Nanobody variants against bacterial 6-phosphogluconolactonase

The target was a bacterial 6-phosphogluconolactonase, an enzyme of the pentose phosphate pathway. Its site consisted mainly of helix ends and adjoining loops, with two tryptophans and several arginines.

Target sequence: MTCRVQVSDTTEEAVRQAAEAIVRILRDAIEERGWASLALAGGRTPRPLYLQLAQSPYRTAVQWGWIEWFWSDERPVPPDHPDSNYRLAVETLFSRITPPASRIHRLLTELDPREAARLYEATIRRVFGVDPPGIPRFDLILLGMGADGHIASLFPGTAALEEQQRLVVANEVPQLQATRLTFTPPLLRAARAILVLVTGEEKAPAVRDALEGPMDPKRHPAHLLRQVDGQVLWILDRAAASQLISHRESCGSSQPNADLA

Starting nanobody: QVQLVESGGGVVQPGRSLRLSCAASGFNFGTSRMGWYRQAPGKQRELVAYINYRENSTRYADSVKGRFTISRDNSKNTMYLQMNSLKPEDTAVYYCARISRAAGEEYYWGQGTQVTVSS

This is the structural model for those sequences.
């Protein structure tokens, strides 16, 4: 496991650095393995990232038709709803790079959430060609992080944090009085690379806890990223990094630099 | 146990053709993603051609596009590489590979078959 931290002076620069890392990881996956698997995130932070990827020089830097597209979490709303993570990607990215529809795997949020999660797990397994008990290994999972330290839709104190067998679940989130569809700890831990983009001063306490706090994933879900088998890259703006005490180039791992480049 | 056995290599003159075969056993070939890799002396192993199990979609290294064709026959558990218009720079050991997408699983390689293109 390798973990790196990059701090940029501005949000804009952090987004550019994230775009550069995404392009390198996806190109390497396609070259080495013939295709790449990518799980997208939602929310305000990835919106400018997707817009940047849709523009030069990034729009032409990746063979986008060789990507299998997934989401690490989703709101149980119709795919055309303003809160849909799928809709965000369509509006900001897919309209420009036009990936084949057969390679875009949205969560079927019109179904009962538990059935949608079960079917999504089956879709992941079919696309990867990996039967139980094997765990599919994503080339790249994009994540943000909430001010409460949640990643994907793994919120503090929620049952999905304890999941050890399923790849995707419907998670009841009392804090939101809602159900969320989310990747689970086993699927996150297996990833080849996870990129965590976090911006803004309101995230600074959670960033310090995620990187420097004592291990407690039930209260601080981002601590799960310390258990990832592959590479974890944190990309922060200065505001989000403003409460870090220690050196910002590594996460304190005893293993030297992972090659996310 | 997984077995991948390549055949069809040899020594040929530039401009000629060869067809490589990979006989597979010990796994579900019909649901596996497969590739041909090559390793020239002193160089790293590189992906030459890739084939998906579902849509038979294929990908090729730029150096072989238009000259090489990957295919598969799931009823015979066999993958093929048709190599046309061979050049001296195609000289390498060619490996059949099962490309695993599962955590903890190794890529599986055949023993390789030598292809030598020389006058």
């Amino acid at each position: 496991m390798t973990c790196r931290v990059q701090v940029s002076d501005t949000t804009e620069e952090a987004v550019r650095q994230a775009a550069e890392a995404i392009v390198r990881i996806l190109r390497d996956a396609i070259e080495e393995r013939g295709w790449a698997s990518l799980a997208l995130a939602g929310g305000r932070t990835p919106r400018p990232l997707y817009l940047q990827l849709a523009q030069s020089p990034y729009r032409t830097a990746v063979q986008w038709g060789w990507i299998e597209w997934f989401w690490s979490d989703e709101r149980p709303v119709p795919p055309d709803h303003p809160d849909s993570n799928y809709r965000l990607a369509v509006e900001t990215l897919f309209s420009r790079i036009t990936p084949p529809a057969s390679r875009i795997h949205r969560l079927l949020t019109e179904l009962d959430p538990r059935e949608a999660a079960r079917l999504y797990e089956a879709t992941i397994r079919r696309v990867f060609g990996v039967d139980p008990p094997g765990i599919p290994r994503f080339d790249l999972i994009l994540l943000g992080m909430g001010a409460d330290g949640h990643i994907a839709s793994l919120f503090p104190g929620t049952a999905a944090l304890e999941e050890q067998q399923r790849l995707v679940v419907a998670n009841e989130v009392p804090q939101l009085q809602a159900t969320r569809l989310t990747f689970t700890p086993p699927l996150l831990r297996a990833a080849r690379a996870i990129l965590v983009l976090v911006t803004g001063e309101e995230k600074a306490p959670a960033v310090r806890d995620a990187l420097e706090g004592p291990m407690d994933p039930k209260r601080h879900p981002a601590h799960l990223l310390r258990q990832v088998d592959g590479q974890v890259l944190w990309i922060l703006d200065r505001a989000a990094a403003s409460q870090l005490i220690s050196h910002r180039e590594s996460c304190g791992s005893s293993q030297p630099n992972a090659d996310l480049a | 146990q997984v077995q991948l056995v390549e055949s069809g290599g040899g020594v040929v003159q530039p401009g000629r053709s060869l067809r490589l075969s990979c006989a597979a056993s010990g796994f579900n070939f019909g649901t596996s993603r497969m590739g041909w890799y090559r390793q020239a002396p002193g160089k790293q192993r590189e992906l030459v051609a890739y084939i998906n199990y579902r849509e038979n979609s294929t990908r090729y290294a730029d150096s072989v596009k238009g000259r090489f064709t990957i295919s598969r026959d799931n009823s015979k558990n066999t993958m093929y590489l048709q190599m046309n218009s061979l050049k001296p720079e195609d000289t390498a050991v060619y490996y059949c590979a099962r490309i695993s997408r599962a955590a903890g699983e190794e890529y599986y390689w055949g023993q390789g078959t030598q292809v030598t293109v020389s006058s």

All structures and outcomes here were computed, and none was measured. Residues are numbered sequentially along each chain, without an antibody numbering scheme.

The first step was Arg59→Tyr in the binder's CDR2, where arginine lay against target Ile30 and Trp66. Predicted engagement fell far below that of the starting design. The variant could not be placed reliably on the target, suggesting that a rigid ring was a poor substitute for the long, charged chain.

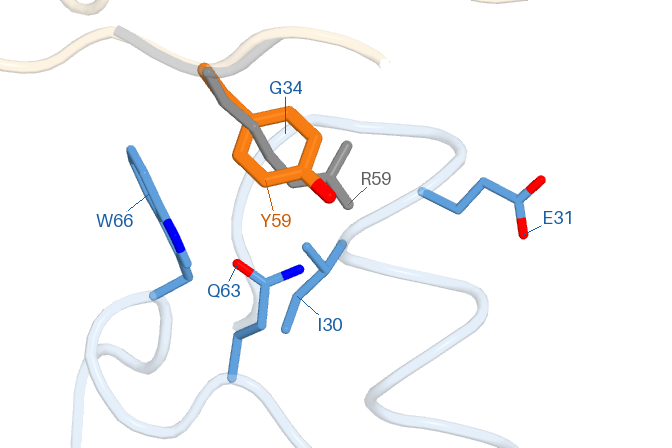
Arg59→Tyr overlaid on the earlier pose, with the old side chain gray, the new one orange, and target residues including Ile30 and Trp66 blue. In every panel, a dashed line is a polar contact in that particular model; only those that persist from model to model count as bonds in the text.

Arg33→His changed a CDR1 residue that rested on target Trp35 and hydrogen-bonded to the Val127 backbone. This binder was expected to bind more tightly than the start, and the mutation was kept. Histidine touched target Phe128 and bonded to its backbone. Binder Ile99 and Arg101 gained contacts with target Arg33, while binder Glu55 lost its salt bridge to target Arg103. A compact polar ring may have fitted this spot better.

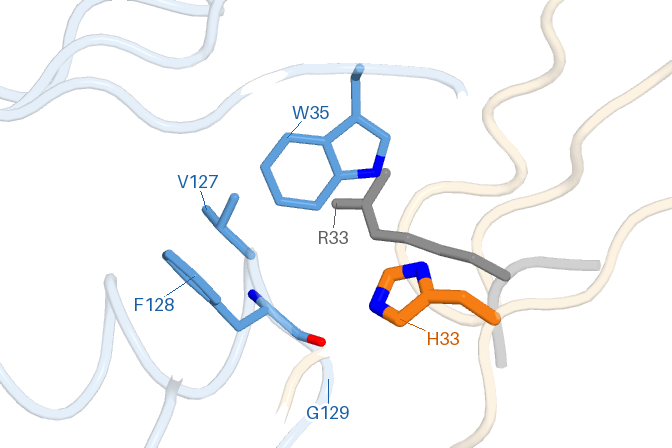
Arg33→His beside target Trp35, Val127 and Phe128.

In CDR3, Ala103→Pro replaced a residue whose backbone hydrogen-bonded to that of target Ile135. The predictions placed it far below the best design so far. No dependable pose emerged, plausibly because proline lacks an amide hydrogen and restricts the backbone, either of which could disrupt that pairing.

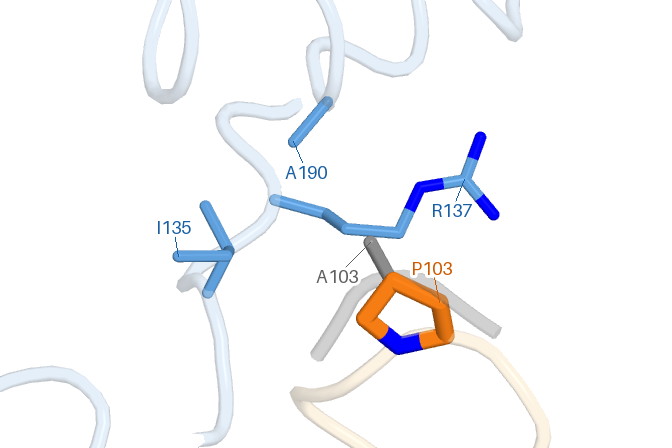
Ala103→Pro near target Ile135, Arg137 and Ala190.

Arg59→Val altered the CDR2 arginine, which now touched target Gly34, Trp35 and Trp66 and formed a salt bridge with Glu68. Modelled engagement dropped sharply relative to the best design so far. The binding arrangement became uncertain, and valine was probably too short to reach the same partners.

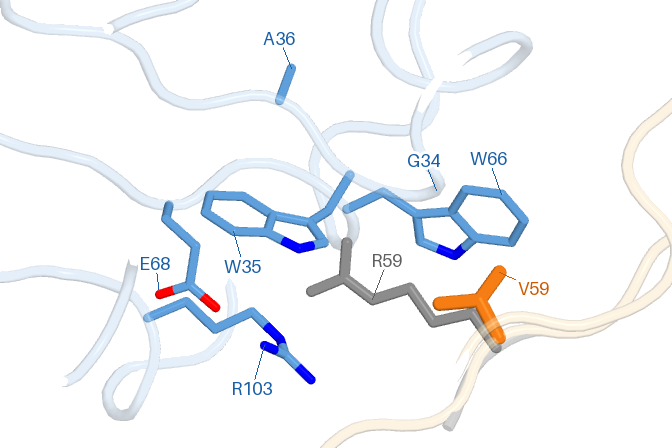
Arg59→Val overlaid on the earlier pose, near target Gly34, Trp35, Trp66 and Glu68.

Ala102→Ser added a hydroxyl to a CDR3 side chain that sat against target Val130. The variant was expected to bind less tightly than the best design so far. Serine still touched Val130, so the cost may have come from putting a polar group against a nonpolar surface.

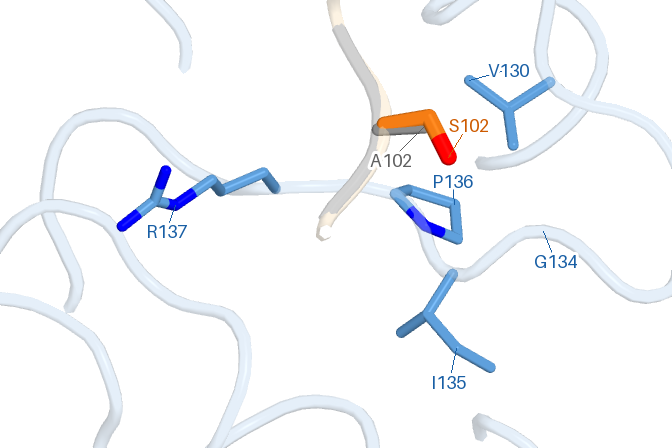
Ala102→Ser beside target Val130 and the Gly134 to Arg137 loop.

Ser100→Tyr enlarged a CDR3 residue whose backbone hydrogen-bonded to target Arg192. It ranked above the best design so far in the predictions and was carried forward with His33. Tyrosine settled against target Val130, and the added nonpolar contact may have outweighed the loss of the Arg192 bond and of binder His33's bond to target Phe128.

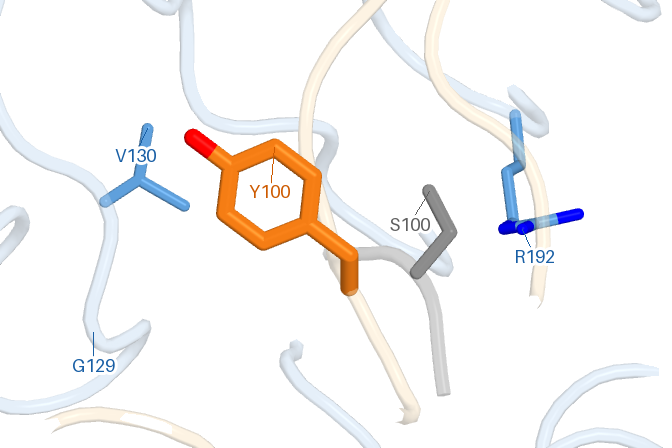
Ser100→Tyr near target Gly129, Val130 and Arg192.

Ala102→Glu put an acid in place of the binder's methyl group on target Val130. Predicted engagement was greatly reduced from the best design so far. No reliable pose was found, and glutamate was probably too large and polar for this position.

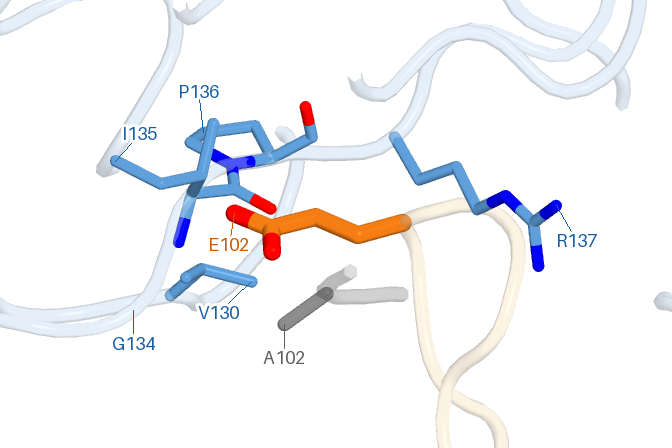
Ala102→Glu overlaid on the earlier pose, near target Val130, Ile135 and Arg137.

Thr58→Arg changed a CDR2 residue that only grazed target Trp66. Binding was expected to be weaker than for the best design so far. Arginine made equally little contact, so the contacts did not explain the loss.

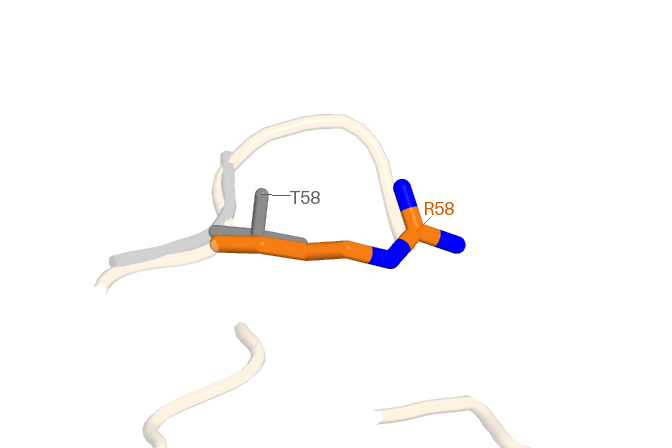
Thr58→Arg, with no target residue close enough to be drawn.

Tyr107→Gln replaced a CDR3 residue that leaned on target Arg33 and hydrogen-bonded to the Glu32 backbone. The computation put it far below the best design so far. Glutamine made no lasting contact, and binder Tyr100 came away from target Val130. The ring may have both gripped the target and supported the shape of CDR3.

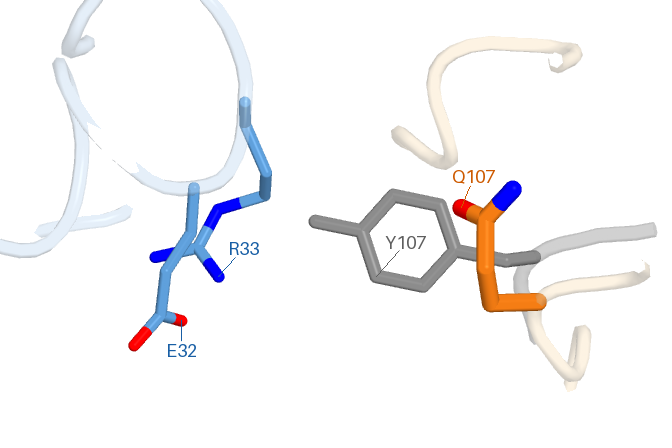
Tyr107→Gln beside target Glu32 and Arg33.

Tyr107→Thr exchanged the same ring, on target Glu32 and Arg33, for a small hydroxyl-bearing side chain. Computed engagement was lower than for the best design so far. Threonine also held no stable contact, and binder Tyr100 again left target Val130. Binder His33 regained its bond to target Phe128, which may have softened the loss.

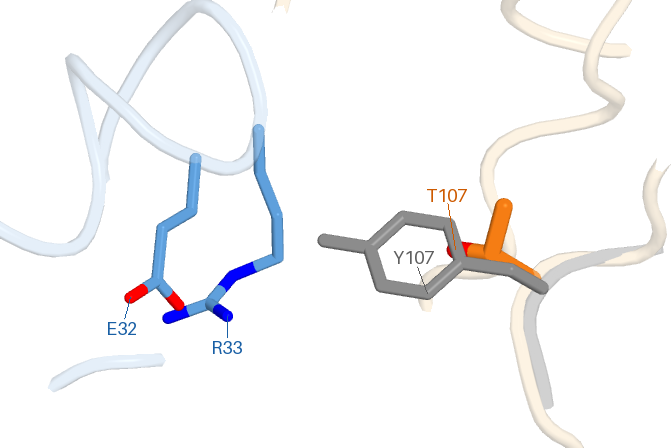
Tyr107→Thr beside target Glu32 and Arg33.

Ala102→Val added nonpolar bulk where the binder met target Val130. The predictions ranked it far behind the best design so far. Valine touched target Val130 and Gly134, and binder Tyr53 gained contact with target Arg126, but binder Tyr100 lost its hold on Val130. Together with the serine and glutamate results, this suggested that the position needed to be small as well as nonpolar.

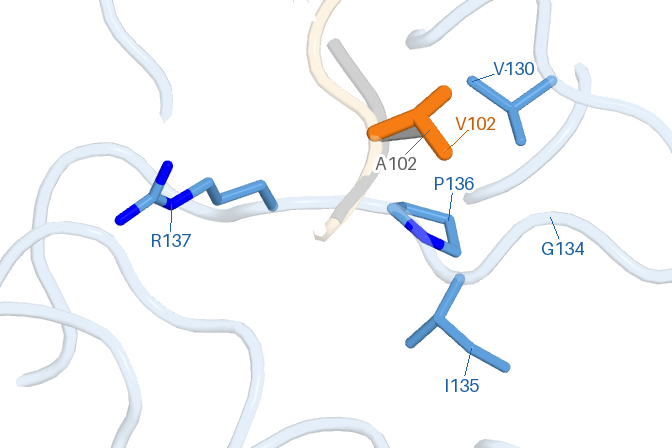
Ala102→Val beside target Val130 and Gly134.

Arg59→Lys preserved the charge of a binder residue then resting on target Ile30, Gly34 and Trp66. Expected affinity was lower than that of the best design so far. Lysine kept those contacts and added a hydrogen bond to target Gln63, so the contacts alone did not account for the decline. Length and charge may explain why it cost less than tyrosine or valine, while arginine's flat guanidinium group may have suited the tryptophan better.

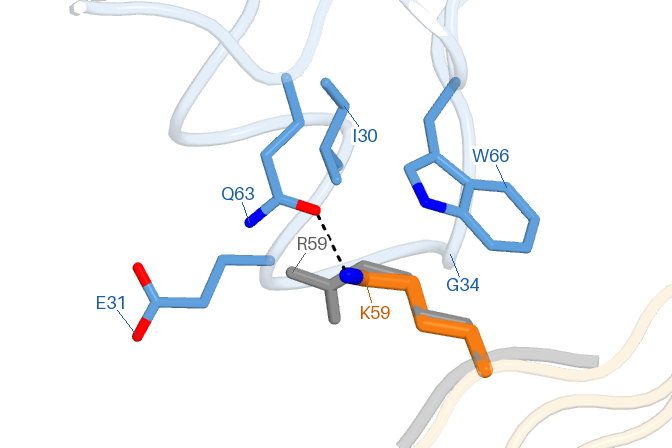
Arg59→Lys near target Ile30, Gly34, Gln63 and Trp66.

His33→Val replaced the CDR1 histidine, which at this stage hydrogen-bonded to the backbone of target Val127. Predicted engagement fell steeply against the best design so far. The variant had no trustworthy pose, perhaps because valine's side chain cannot hydrogen-bond to the target backbone as arginine and histidine can.

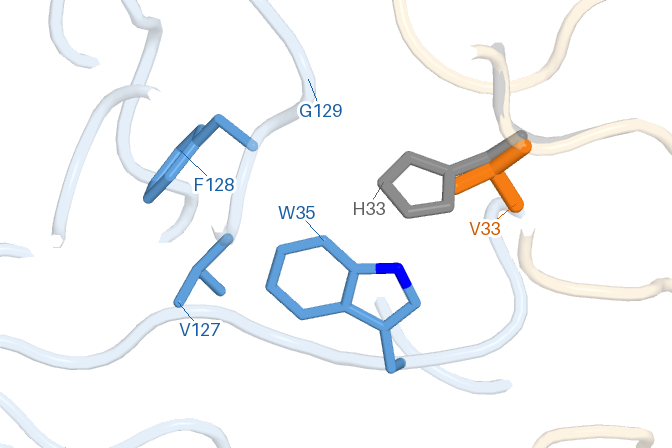
His33→Val overlaid on the earlier pose, near target Trp35, Val127 and Phe128.

Glu55→Asp shortened a CDR2 acid that no longer had a consistent partner on the target. This binder was expected to bind more tightly than the best design so far, and the mutation was kept. Aspartate restored the salt bridge to target Arg103, probably because the shorter chain positioned the charge better. Binder His33 gained contact with target Trp35, and binder Tyr53 with target Gly129. The gain came even though binder Arg54 approached the like-charged Arg103, and binder Tyr100 and Tyr107 lost their packing against target Val130 and Arg33, respectively.

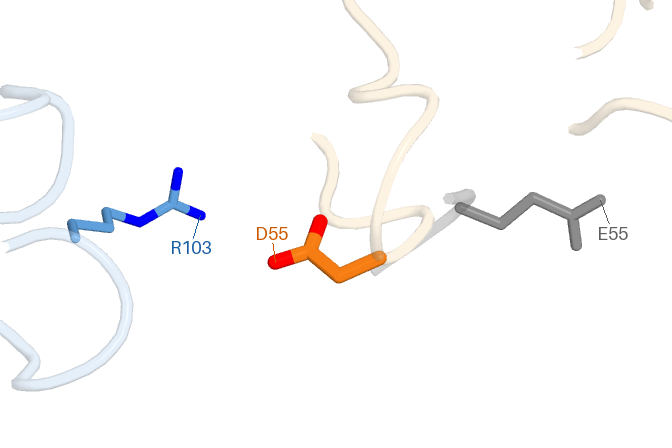
Glu55→Asp beside target Arg103, with the old binder overlaid on the new pose.

The best design overall combined Arg33→His, Ser100→Tyr and Glu55→Asp. It ranked far above the start, and its interface was predicted with confidence.

Final nanobody: QVQLVESGGGVVQPGRSLRLSCAASGFNFGTSHMGWYRQAPGKQRELVAYINYRDNSTRYADSVKGRFTISRDNSKNTMYLQMNSLKPEDTAVYYCARIYRAAGEEYYWGQGTQVTVSS

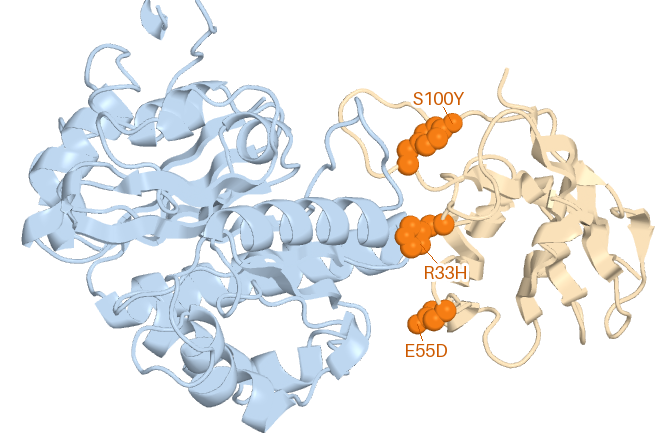
The final complex, with the target pale blue, the binder pale orange, and side chains that differ from the start as orange spheres.

Around target Trp35 and Trp66, the predictions favored a binder with histidine at 33 and arginine at 59, plus aspartate at 55 to meet target Arg103. In CDR3 they favored alanine at 102 against target Val130, and a backbone at 103 free to pair with target Ile135. Tyrosines were preferred at 100 and 107, although neither held a steady contact in the final model. Binder Tyr50 lay across both target tryptophans, and binder Arg101 engaged target Arg33, Trp35, Phe128, Arg137 and Asp139, so both appeared central, though neither was varied. The predictions argued against valine at 33, arginine at 58, even a conservative lysine at 59, added bulk or polarity at 102, proline at 103, and loss of the ring at 107.